# An antibody against a four-helix bundle, mutation by mutation

The target was a four-helix bundle protein. The antibody's site lay mainly along its N-terminal loop and the helix that follows, a surface mixing charged side chains with small hydrophobic patches.

Target sequence: MPAVRSYRDLKVWQHAMDLTVVVYELTRSFPRDEQYGLTSQVRRSVVSVAANIAEGYGRSTKPAYLNFLRIAQGSLKETETHLILASRLSNCDEAVVTELLSQTDERGRMLRGLIVSLEAHTSH

Starting antibody Fv: VH: EVQLVQSGAEVKKPGSSVKVSCKASGGDGLSFPISWVRQAPGQGLEWMGVIYPLEDDTDYAQKFQGRVTITADESTSTAYMELSSLRSEDTAVYYCARQREDDYSRVLYYWGQGTLVTVSS VL: NFMLTQPHSVSESPGKTVTISCTRSSGSFSTSHVQWYQQRPGSAPTTVIYRDSERPSGVPDRFSGSIDSSSNSASLTISGLKTEDEADYYCQSYSLLSPAWVFGGGTKLTVL

Structure prediction before any mutation:
């Protein structure tokens, strides 16, 4: 049988899913009064990273794919902002957030690398 | 059914390099992640690294960082693992293994037959 | 990084049930998957369990996998043991925070 390609085979999607799991685990310890505030907001933004990568992969054109990858970049930056805020509000340990921000930087580089690669292949 | 066919056994001298190939059967090219795993005689399985062919990107186990290079040639559906600065403790069977399609569990679902690399003076 | 610890060997009689444990030193099996591989002498490994408890096509239903989150351990259970089940068994998992993929040390199953 011919192999079927899927967004689930993308490194950037798999690592976005990993980041999502880590953020969900971290936010379990957030104060209960953040349940509908910061906890909800950071969980929504981090889920959107992987979701937009998957959405873009399913599109039939490269410009549409690139558009969703850039939306995923935005969701990643929103997640970073929420994590920094969580640290400033003492909802979690600053050392934990520093480590997570290192991880979001890595995912950002993966996303940018994919975008640059796709833009470069338009000349072929 | 997916099949992974590896290159034949090799005998190498210390300080040299080896490049093992892993050809995936199928008509669609090499698009799924391929890991390399080794097993020294009488020992367990040891993960070396993975290539994600869609992104042409790799991750390596820290132990092998700087000595291992994993590549893929989509036109021939072949992945390669090159290990440099060989030592006697690099004597092992080297396996390629592919993740299952549409599976994010990172399972090594399909395995090659293995390639024995012997490093001796 | 983390370690996966398996018993070095286990043995049991044909027809009986054996359980092989895999204990994770840090991180949680509840947030990452465990796989199980069977390796017969002179052969490549084959997958018998993935995603904690899923069986590949062709693997008998007497093979089962489970997670115990309270002890951070995984188990491979083989019921109705057959002599053909004699092999080495490896668990494998991964880290969410690094690209490390980790195998347990392996368990030799002897069917007496």
């Amino acid at each position: 049988m011919p192999a079927v390609r899927s967004y689930r085979d993308l490194k950037v999607w798999q690592h976005a899913m990993d980041l999502t799991v880590v953020v969900y685990e971290l936010t379990r310890s957030f104060p209960r009064d953040e349940q509908y505030g910061l906890t909800s907001q950071v969980r929504r933004s981090v889920v959107s990273v992987a979701a937009n990568i998957a959405e873009g992969y399913g599109r039939s054109t490269k410009p549409a794919y690139l558009n969703f990858l850039r939306i995923a970049q935005g969701s990643l930056k929103e997640t970073e902002t929420h994590l920094i805020l969580a640290s400033r509000l003492s909802n979690c340990d600053e050392a934990v957030v520093t480590e997570l921000l290192s991880q979001t930087d890595e995912r950002g580089r993966m996303l940018r690398g994919l975008i640059v690669s796709l833009e470069a292949h338009t000349s072929h | 059914e997916v099949q992974l066919v590896q290159s034949g056994a090799e005998v190498k001298k210390p300080g040299s390099s080896v490049k093992v190939s892993c050809k995936a059967s199928g008509g669609d090219g090499l698009s799924f992640p391929i890991s390399w795993v080794r097993q020294a005689p009488g020992q367990g399985l040891e993960w070396m690294g993975v290539i994600y062919p869609l992104e042409d990107d790799t991750d390596y186990a820290q132990k092998f960082q700087g000595r291992v290079t994993i590549t893929a040639d989509e036109s021939t559906s072949t992945a390669y693992m090159e290990l440099s600065s060989l030592r006697s403790e690099d004597t092992a069977v080297y396996y390629c293994a592919r993740q299952r399609e549409d599976d994010y569990s990172r399972v090594l679902y399909y395995w090659g037959q293995g390639t024995l690399v012997t490093v001796s003076s | 990084n983390f370690m996966l610890t398996q018993p070095h060997s286990v043995s049991e009689s044909p027809g009986k049930t054996v359980t092989i444990s895999c204990t994770r030193s840090s991180g949680s099996f509840s947030t990452s998957h465990v796989q199980w591989y069977q390796q017969r002498p002179g052969s490549a490994p084959t997958t018998v369990i993935y995603r904690d408890s899923e069986r590949p096509s062709g693997v008998p239903d007497r093979f089962s996998g489970s997670i115990d989150s309270s002890s951070n351990s995984a188990s491979l259970t083989i019921s109705g043991l057959k002599t053909e089940d004699e092999a080495d068994y490896y668990c494998q998992s991964y880290s969410l925070l690094s690209p490390a993929w980790v195998f347990g040390g392996g368990t030799k199953l002897t069917v007496l």

HC and LC mark the antibody's heavy and light chains, and residues without either label belong to the target. Numbering runs sequentially along each chain. All structures and outcomes were computed rather than measured, with each effect judged by comparing predicted interfaces. Each mutant was made from, and compared with, the best design so far, called the parent sequence.

## The heavy-chain loops and the target's N-terminal region

The first mutant combined HC Y52D, HC L54I and LC L96M. HC Tyr52 had rested against Lys11, HC Leu54 against Leu10, and LC Leu96 against Asp18, Val21 and Val22. Predicted affinity was far lower, and no reliable pose emerged. Trading an aromatic ring for a short acid was the most drastic change, but the three effects could not be separated.

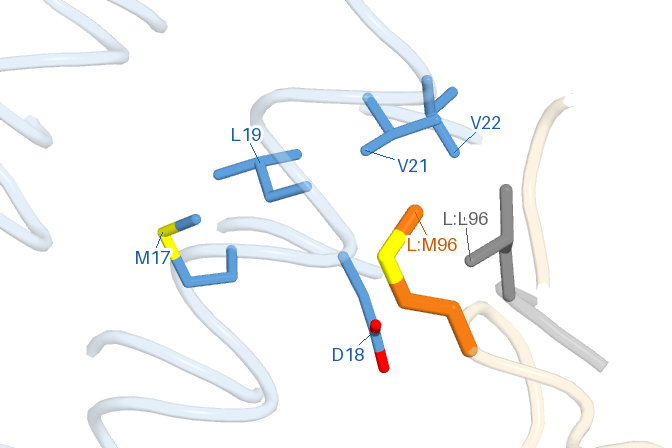
LC L96M overlaid on the parent's pose near Asp18, Val21 and Val22, with the old side chain gray, the new one orange and target residues blue. These views use one predicted model apiece and draw its polar contacts as dashes; the text counts only contacts that most of the models share.

Next came HC D28L and HC R106N. HC Asp28 had only grazed Arg5, whereas HC Arg106 had formed a salt bridge with Asp18. This mutant ranked far lower and could not be placed with confidence. Asparagine is shorter than arginine and uncharged, so losing the bridge was a plausible cause.

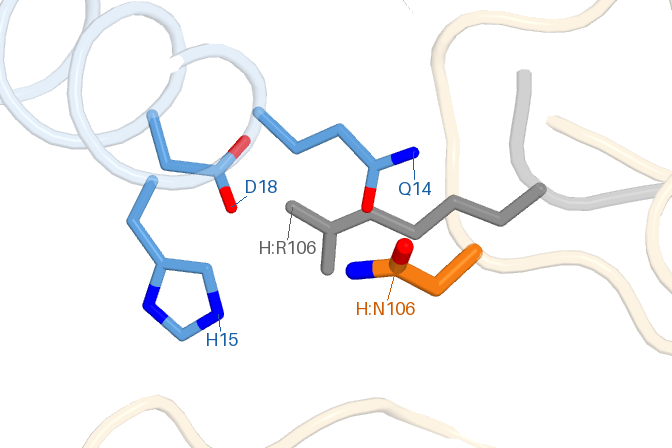
HC R106N beside Gln14, His15 and Asp18.

HC S31D, HC E55D and HC R106F were tried together. HC Ser31 had brushed Asp9, and HC Arg106 had paired with Asp18. HC Glu55 had lain against Leu10 and Lys11 while hydrogen bonding to the backbone of Lys11 and Val12. The modelled interaction got much weaker, leaving the pose uncertain. Aspartate may have been too short to reach that backbone, and phenylalanine could not supply a salt bridge.

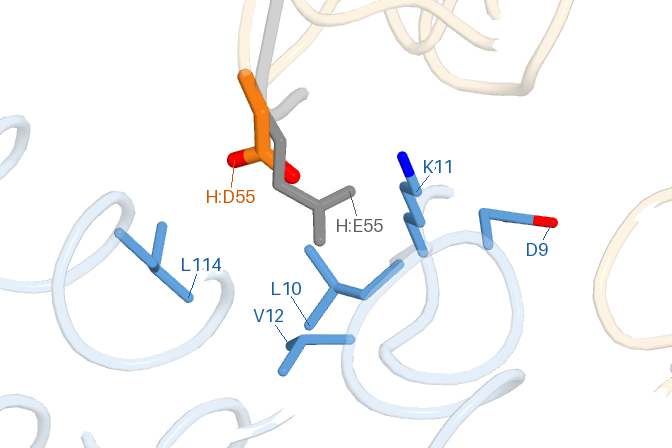
HC E55D overlaid on the parent's pose near Leu10, Lys11 and Val12.

Another mutant paired HC F32V with HC D102G. HC Phe32 had leaned on Arg5 and Asp9, while HC Asp102 had made marginal contact with Arg8 and Asp9. The pair outperformed the start in silico and became the parent sequence. HC Gly102 hydrogen bonded to Asp9 through its backbone, HC Val32 only skimmed that residue, and HC Leu54 gained packing against it. Removing an acid near Asp9 probably eased repulsion and let the loop approach, although neither mutation was tested alone.

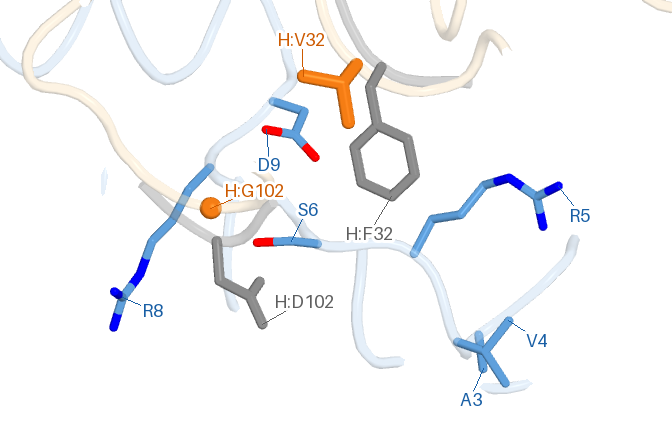
HC D102G and HC F32V with Arg5, Arg8 and Asp9.

## The helix face around Asp18 and Val21

HC S31A and LC L96G changed a serine at the fringe of Asp9 and the leucine covering Asp18, Val21 and Val22. The mutant ranked lower. HC Ala31 kept the same faint contact, while LC Gly96 lost the packing and made a backbone hydrogen bond to Arg107. That bond apparently did not repay the loss of a side chain shielding two valines from water.

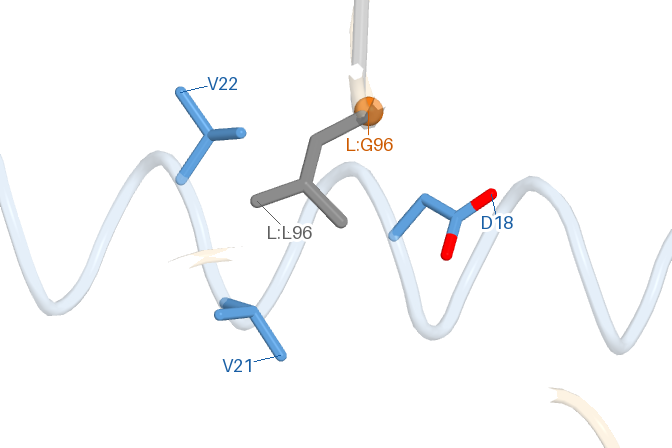
LC L96G opposite Asp18, Val21 and Val22.

The next set was HC G102R, HC R106Y and LC T31V. HC Gly102 had bonded to Asp9 and HC Arg106 to Asp18. LC Thr31 had sat against Val21 and Glu25, hydrogen bonding to the latter. Predicted affinity fell sharply, and there was no trustworthy pose to inspect. Tyrosine lacks arginine's charge, valine lacks threonine's hydroxyl, and arginine may have crowded the space at HC Gly102, so each could have contributed.

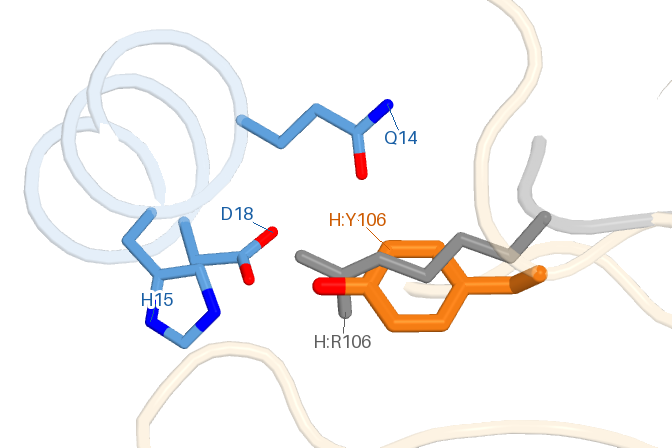
HC R106Y overlaid on the parent's pose near Gln14, His15 and Asp18.

## CDR-H2 and Lys11

HC D57L and HC G102A replaced an aspartate that had packed and formed a salt bridge with Lys11, and the glycine bonded to Asp9. This mutant underperformed badly in silico, with no dependable pose. Leucine may have been a poor neighbor for lysine's charged tip, or even alanine's methyl group may have restricted the CDR-H3 backbone.

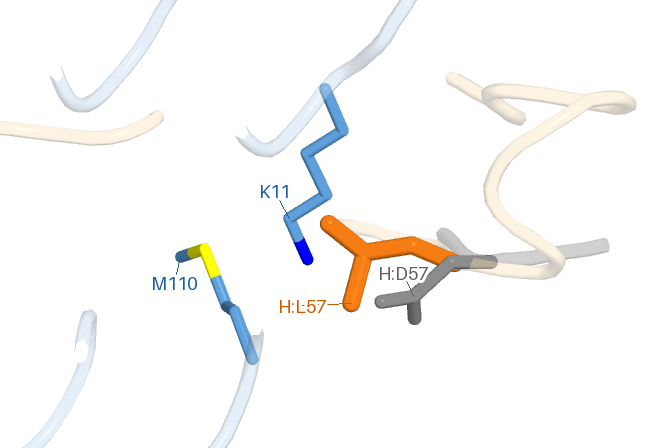
HC D57L overlaid on the parent's pose near Lys11 and Met110.

HC L54V, HC E55R and HC Y104E followed. HC Leu54 had contacted Asp9 and Leu10, HC Glu55 had held the backbone of Lys11 and Val12, and HC Tyr104 had rested on Trp13. The mutant ranked far lower, and its placement was unresolved. Backbone NH groups near the start of a helix often welcome an acid, making the charge reversal beside Lys11 a reasonable suspect, along with lost packing.

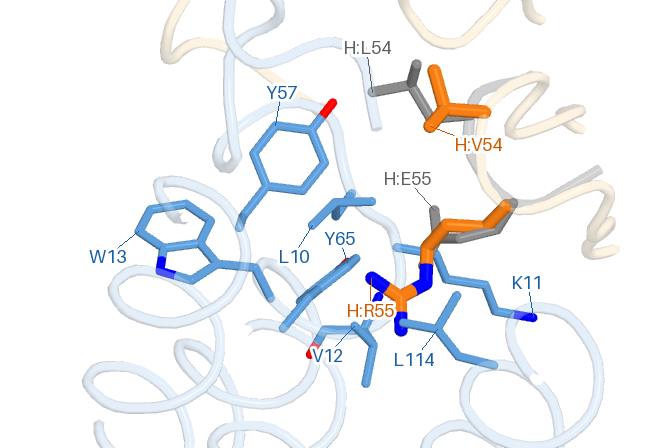
HC E55R and HC L54V overlaid on the parent's pose near Leu10, Lys11, Val12 and Trp13.

HC Y52F came with LC S95R and LC L97D. HC Tyr52 had flanked Lys11, and LC Ser95 had lacked a consistent partner. LC Leu97 had nestled against Val22 and Gln103, bonding to the latter through its backbone. The modelled interaction became far weaker. The antibody adopted a different pose, with HC Phe52 against Arg5, LC Asp97 grazing Ala3 and His121, and LC Arg95 still unengaged. Putting charge beside hydrophobic Val22 may have helped disfavor the original arrangement.

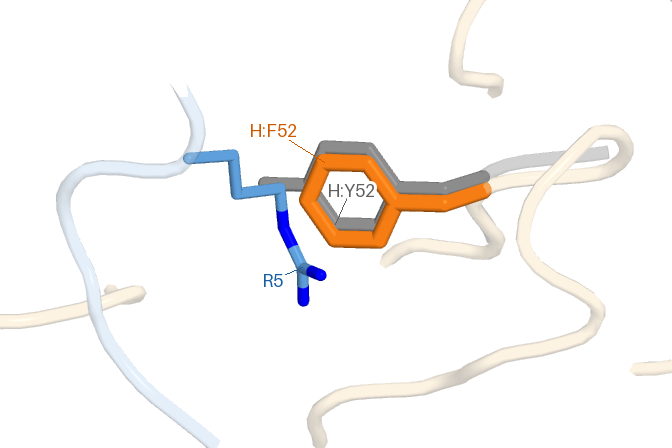
HC Y52F near Arg5, with the parent overlaid on the mutant's pose.

## CDR-H3 and the surrounding loops

HC R106K and LC T31Y altered the arginine paired with Asp18 and the threonine against Val21 and Glu25. Predicted affinity was essentially unchanged, and the parent sequence was retained. HC Lys106 preserved the salt bridge and packed against Gln14. LC Tyr31 kept the packing but hydrogen bonded to Arg28 instead of Glu25, and LC Pro99 gained contact with His15. This suggested that either positive side chain could serve Asp18, though opposing effects might have cancelled.

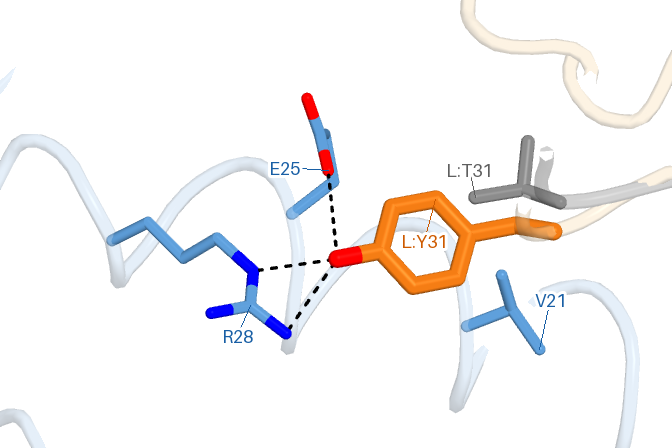
LC T31Y beside Val21, Glu25 and Arg28.

Another combination was HC E55L, HC Q99Y and HC R106H. HC Glu55 had bonded to the backbone of Lys11 and Val12, HC Gln99 had just reached Gln14, and HC Arg106 had bridged to Asp18. The mutant ranked far below the parent sequence and gave no convincing pose. Leucine's side chain cannot accept hydrogen bonds and histidine is mostly neutral, so both polar attachments were probably compromised.

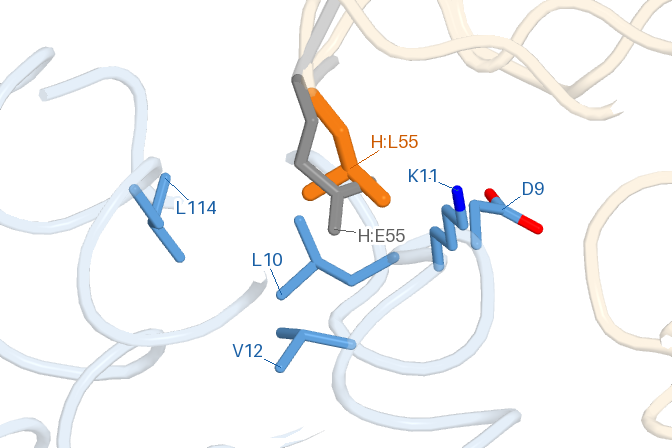
HC E55L overlaid on the parent's pose near Leu10, Lys11 and Val12.

HC V32I, HC D57S and HC E101K were introduced together. HC Val32 had lightly touched Asp9, HC Asp57 had formed a salt bridge with Lys11, and HC Glu101 had held its negative charge near Asp9. Predicted affinity was higher, and all three mutations entered the parent sequence. HC Lys101 hydrogen bonded to the backbone of Pro2, HC Ser57 hydrogen bonded to Lys11, and HC Ile32 remained peripheral. HC Arg106 also gained packing and hydrogen bonds with Gln14. Relief of repulsion at Asp9 was a likely contributor, with serine keeping Lys11 in polar company, but no single mutation could be credited.

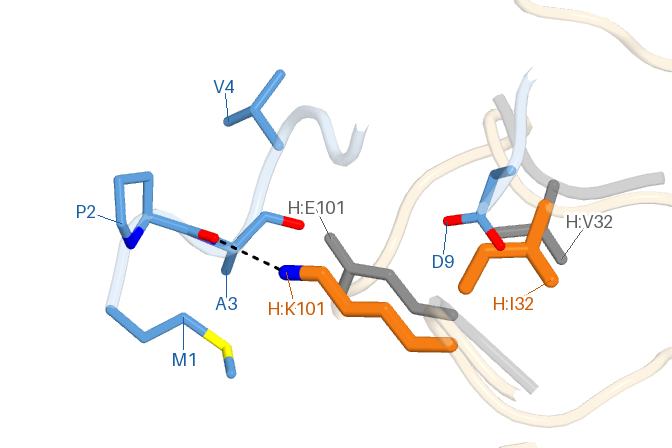
HC E101K and HC V32I with Pro2, Ala3, Val4 and Asp9.

## CDR-L3 and Gln103

HC D59Q was paired with LC L97R. HC Asp59 had made a salt bridge to Lys11 and a hydrogen bond to His15, while LC Leu97 had lain against Val22 and Gln103. The modelled interaction weakened greatly, and the pose was unreliable. Glutamine removed the remaining salt bridge partner of Lys11, and arginine may have suited neither Val22 nor the nearby positive Arg107.

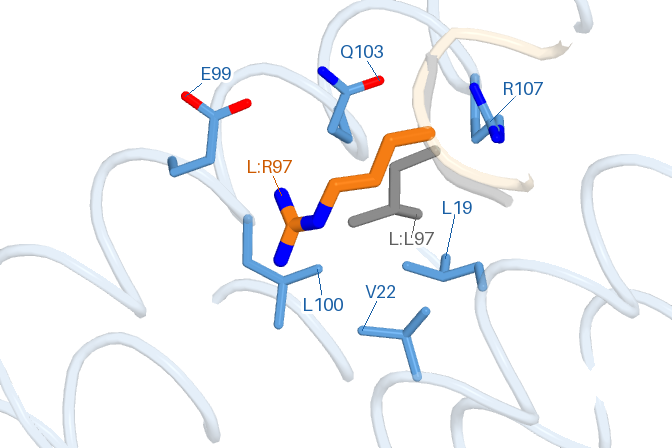
LC L97R overlaid on the parent's pose near Val22, Gln103 and Arg107.

HC R106Y and LC S98H replaced the arginine engaging Gln14 and Asp18 and a serine that had scarcely met Gln103. In silico, this mutant underperformed by a wide margin. The pose changed: HC Tyr106 lay against Asp9 and hydrogen bonded to the backbone of Ala3, while LC His98 brushed Ala3 and His121. Losing the positive charge opposite Asp18 again offered a plausible explanation.

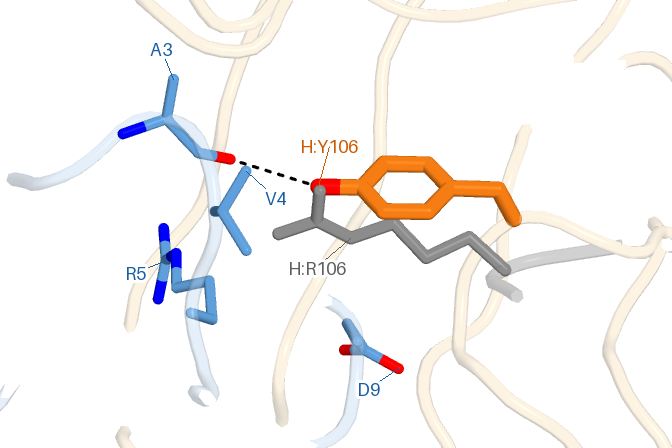
HC R106Y near Ala3 and Asp9, with the parent overlaid on the mutant's pose.

## The whole interface

The best design carried HC F32I, HC D57S, HC E101K and HC D102G. It ranked far higher than the start and had a confidently predicted interface.

Its sequence: VH: EVQLVQSGAEVKKPGSSVKVSCKASGGDGLSIPISWVRQAPGQGLEWMGVIYPLEDSTDYAQKFQGRVTITADESTSTAYMELSSLRSEDTAVYYCARQRKGDYSRVLYYWGQGTLVTVSS VL: NFMLTQPHSVSESPGKTVTISCTRSSGSFSTSHVQWYQQRPGSAPTTVIYRDSERPSGVPDRFSGSIDSSSNSASLTISGLKTEDEADYYCQSYSLLSPAWVFGGGTKLTVL

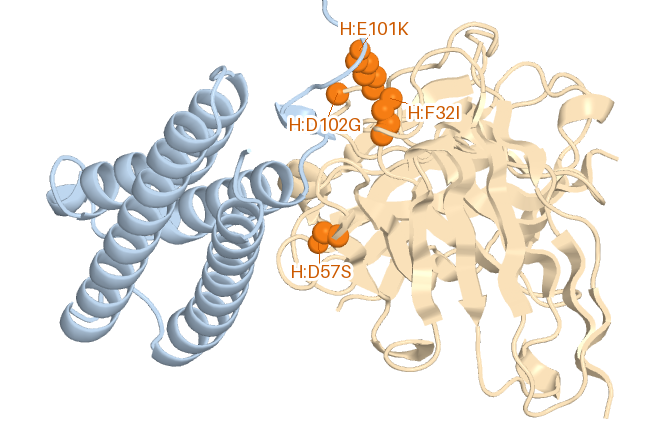
The final complex, with the target pale blue, the antibody pale orange and side chains that differ from the start as orange spheres.

Because mutations always came in groups, preferences at individual positions remained inferences. The predictions favored a polar setting for Lys11, with acids at HC Glu55 and HC Asp59, a small hydrogen bonding side chain at HC Ser57, and packing from HC Tyr52 and HC Leu54. Near Asp9, they favored HC Lys101 and flexible HC Gly102 over acids, with no need for an aromatic ring at HC position 32. Asp18 was best met by arginine or lysine at HC position 106, and the patch around Val22 by hydrophobic LC Leu96 and LC Leu97.

The predictions disfavored mutants that removed the positive charge facing Asp18, replaced HC Glu55, or exchanged those light-chain leucines for glycine or a charged residue.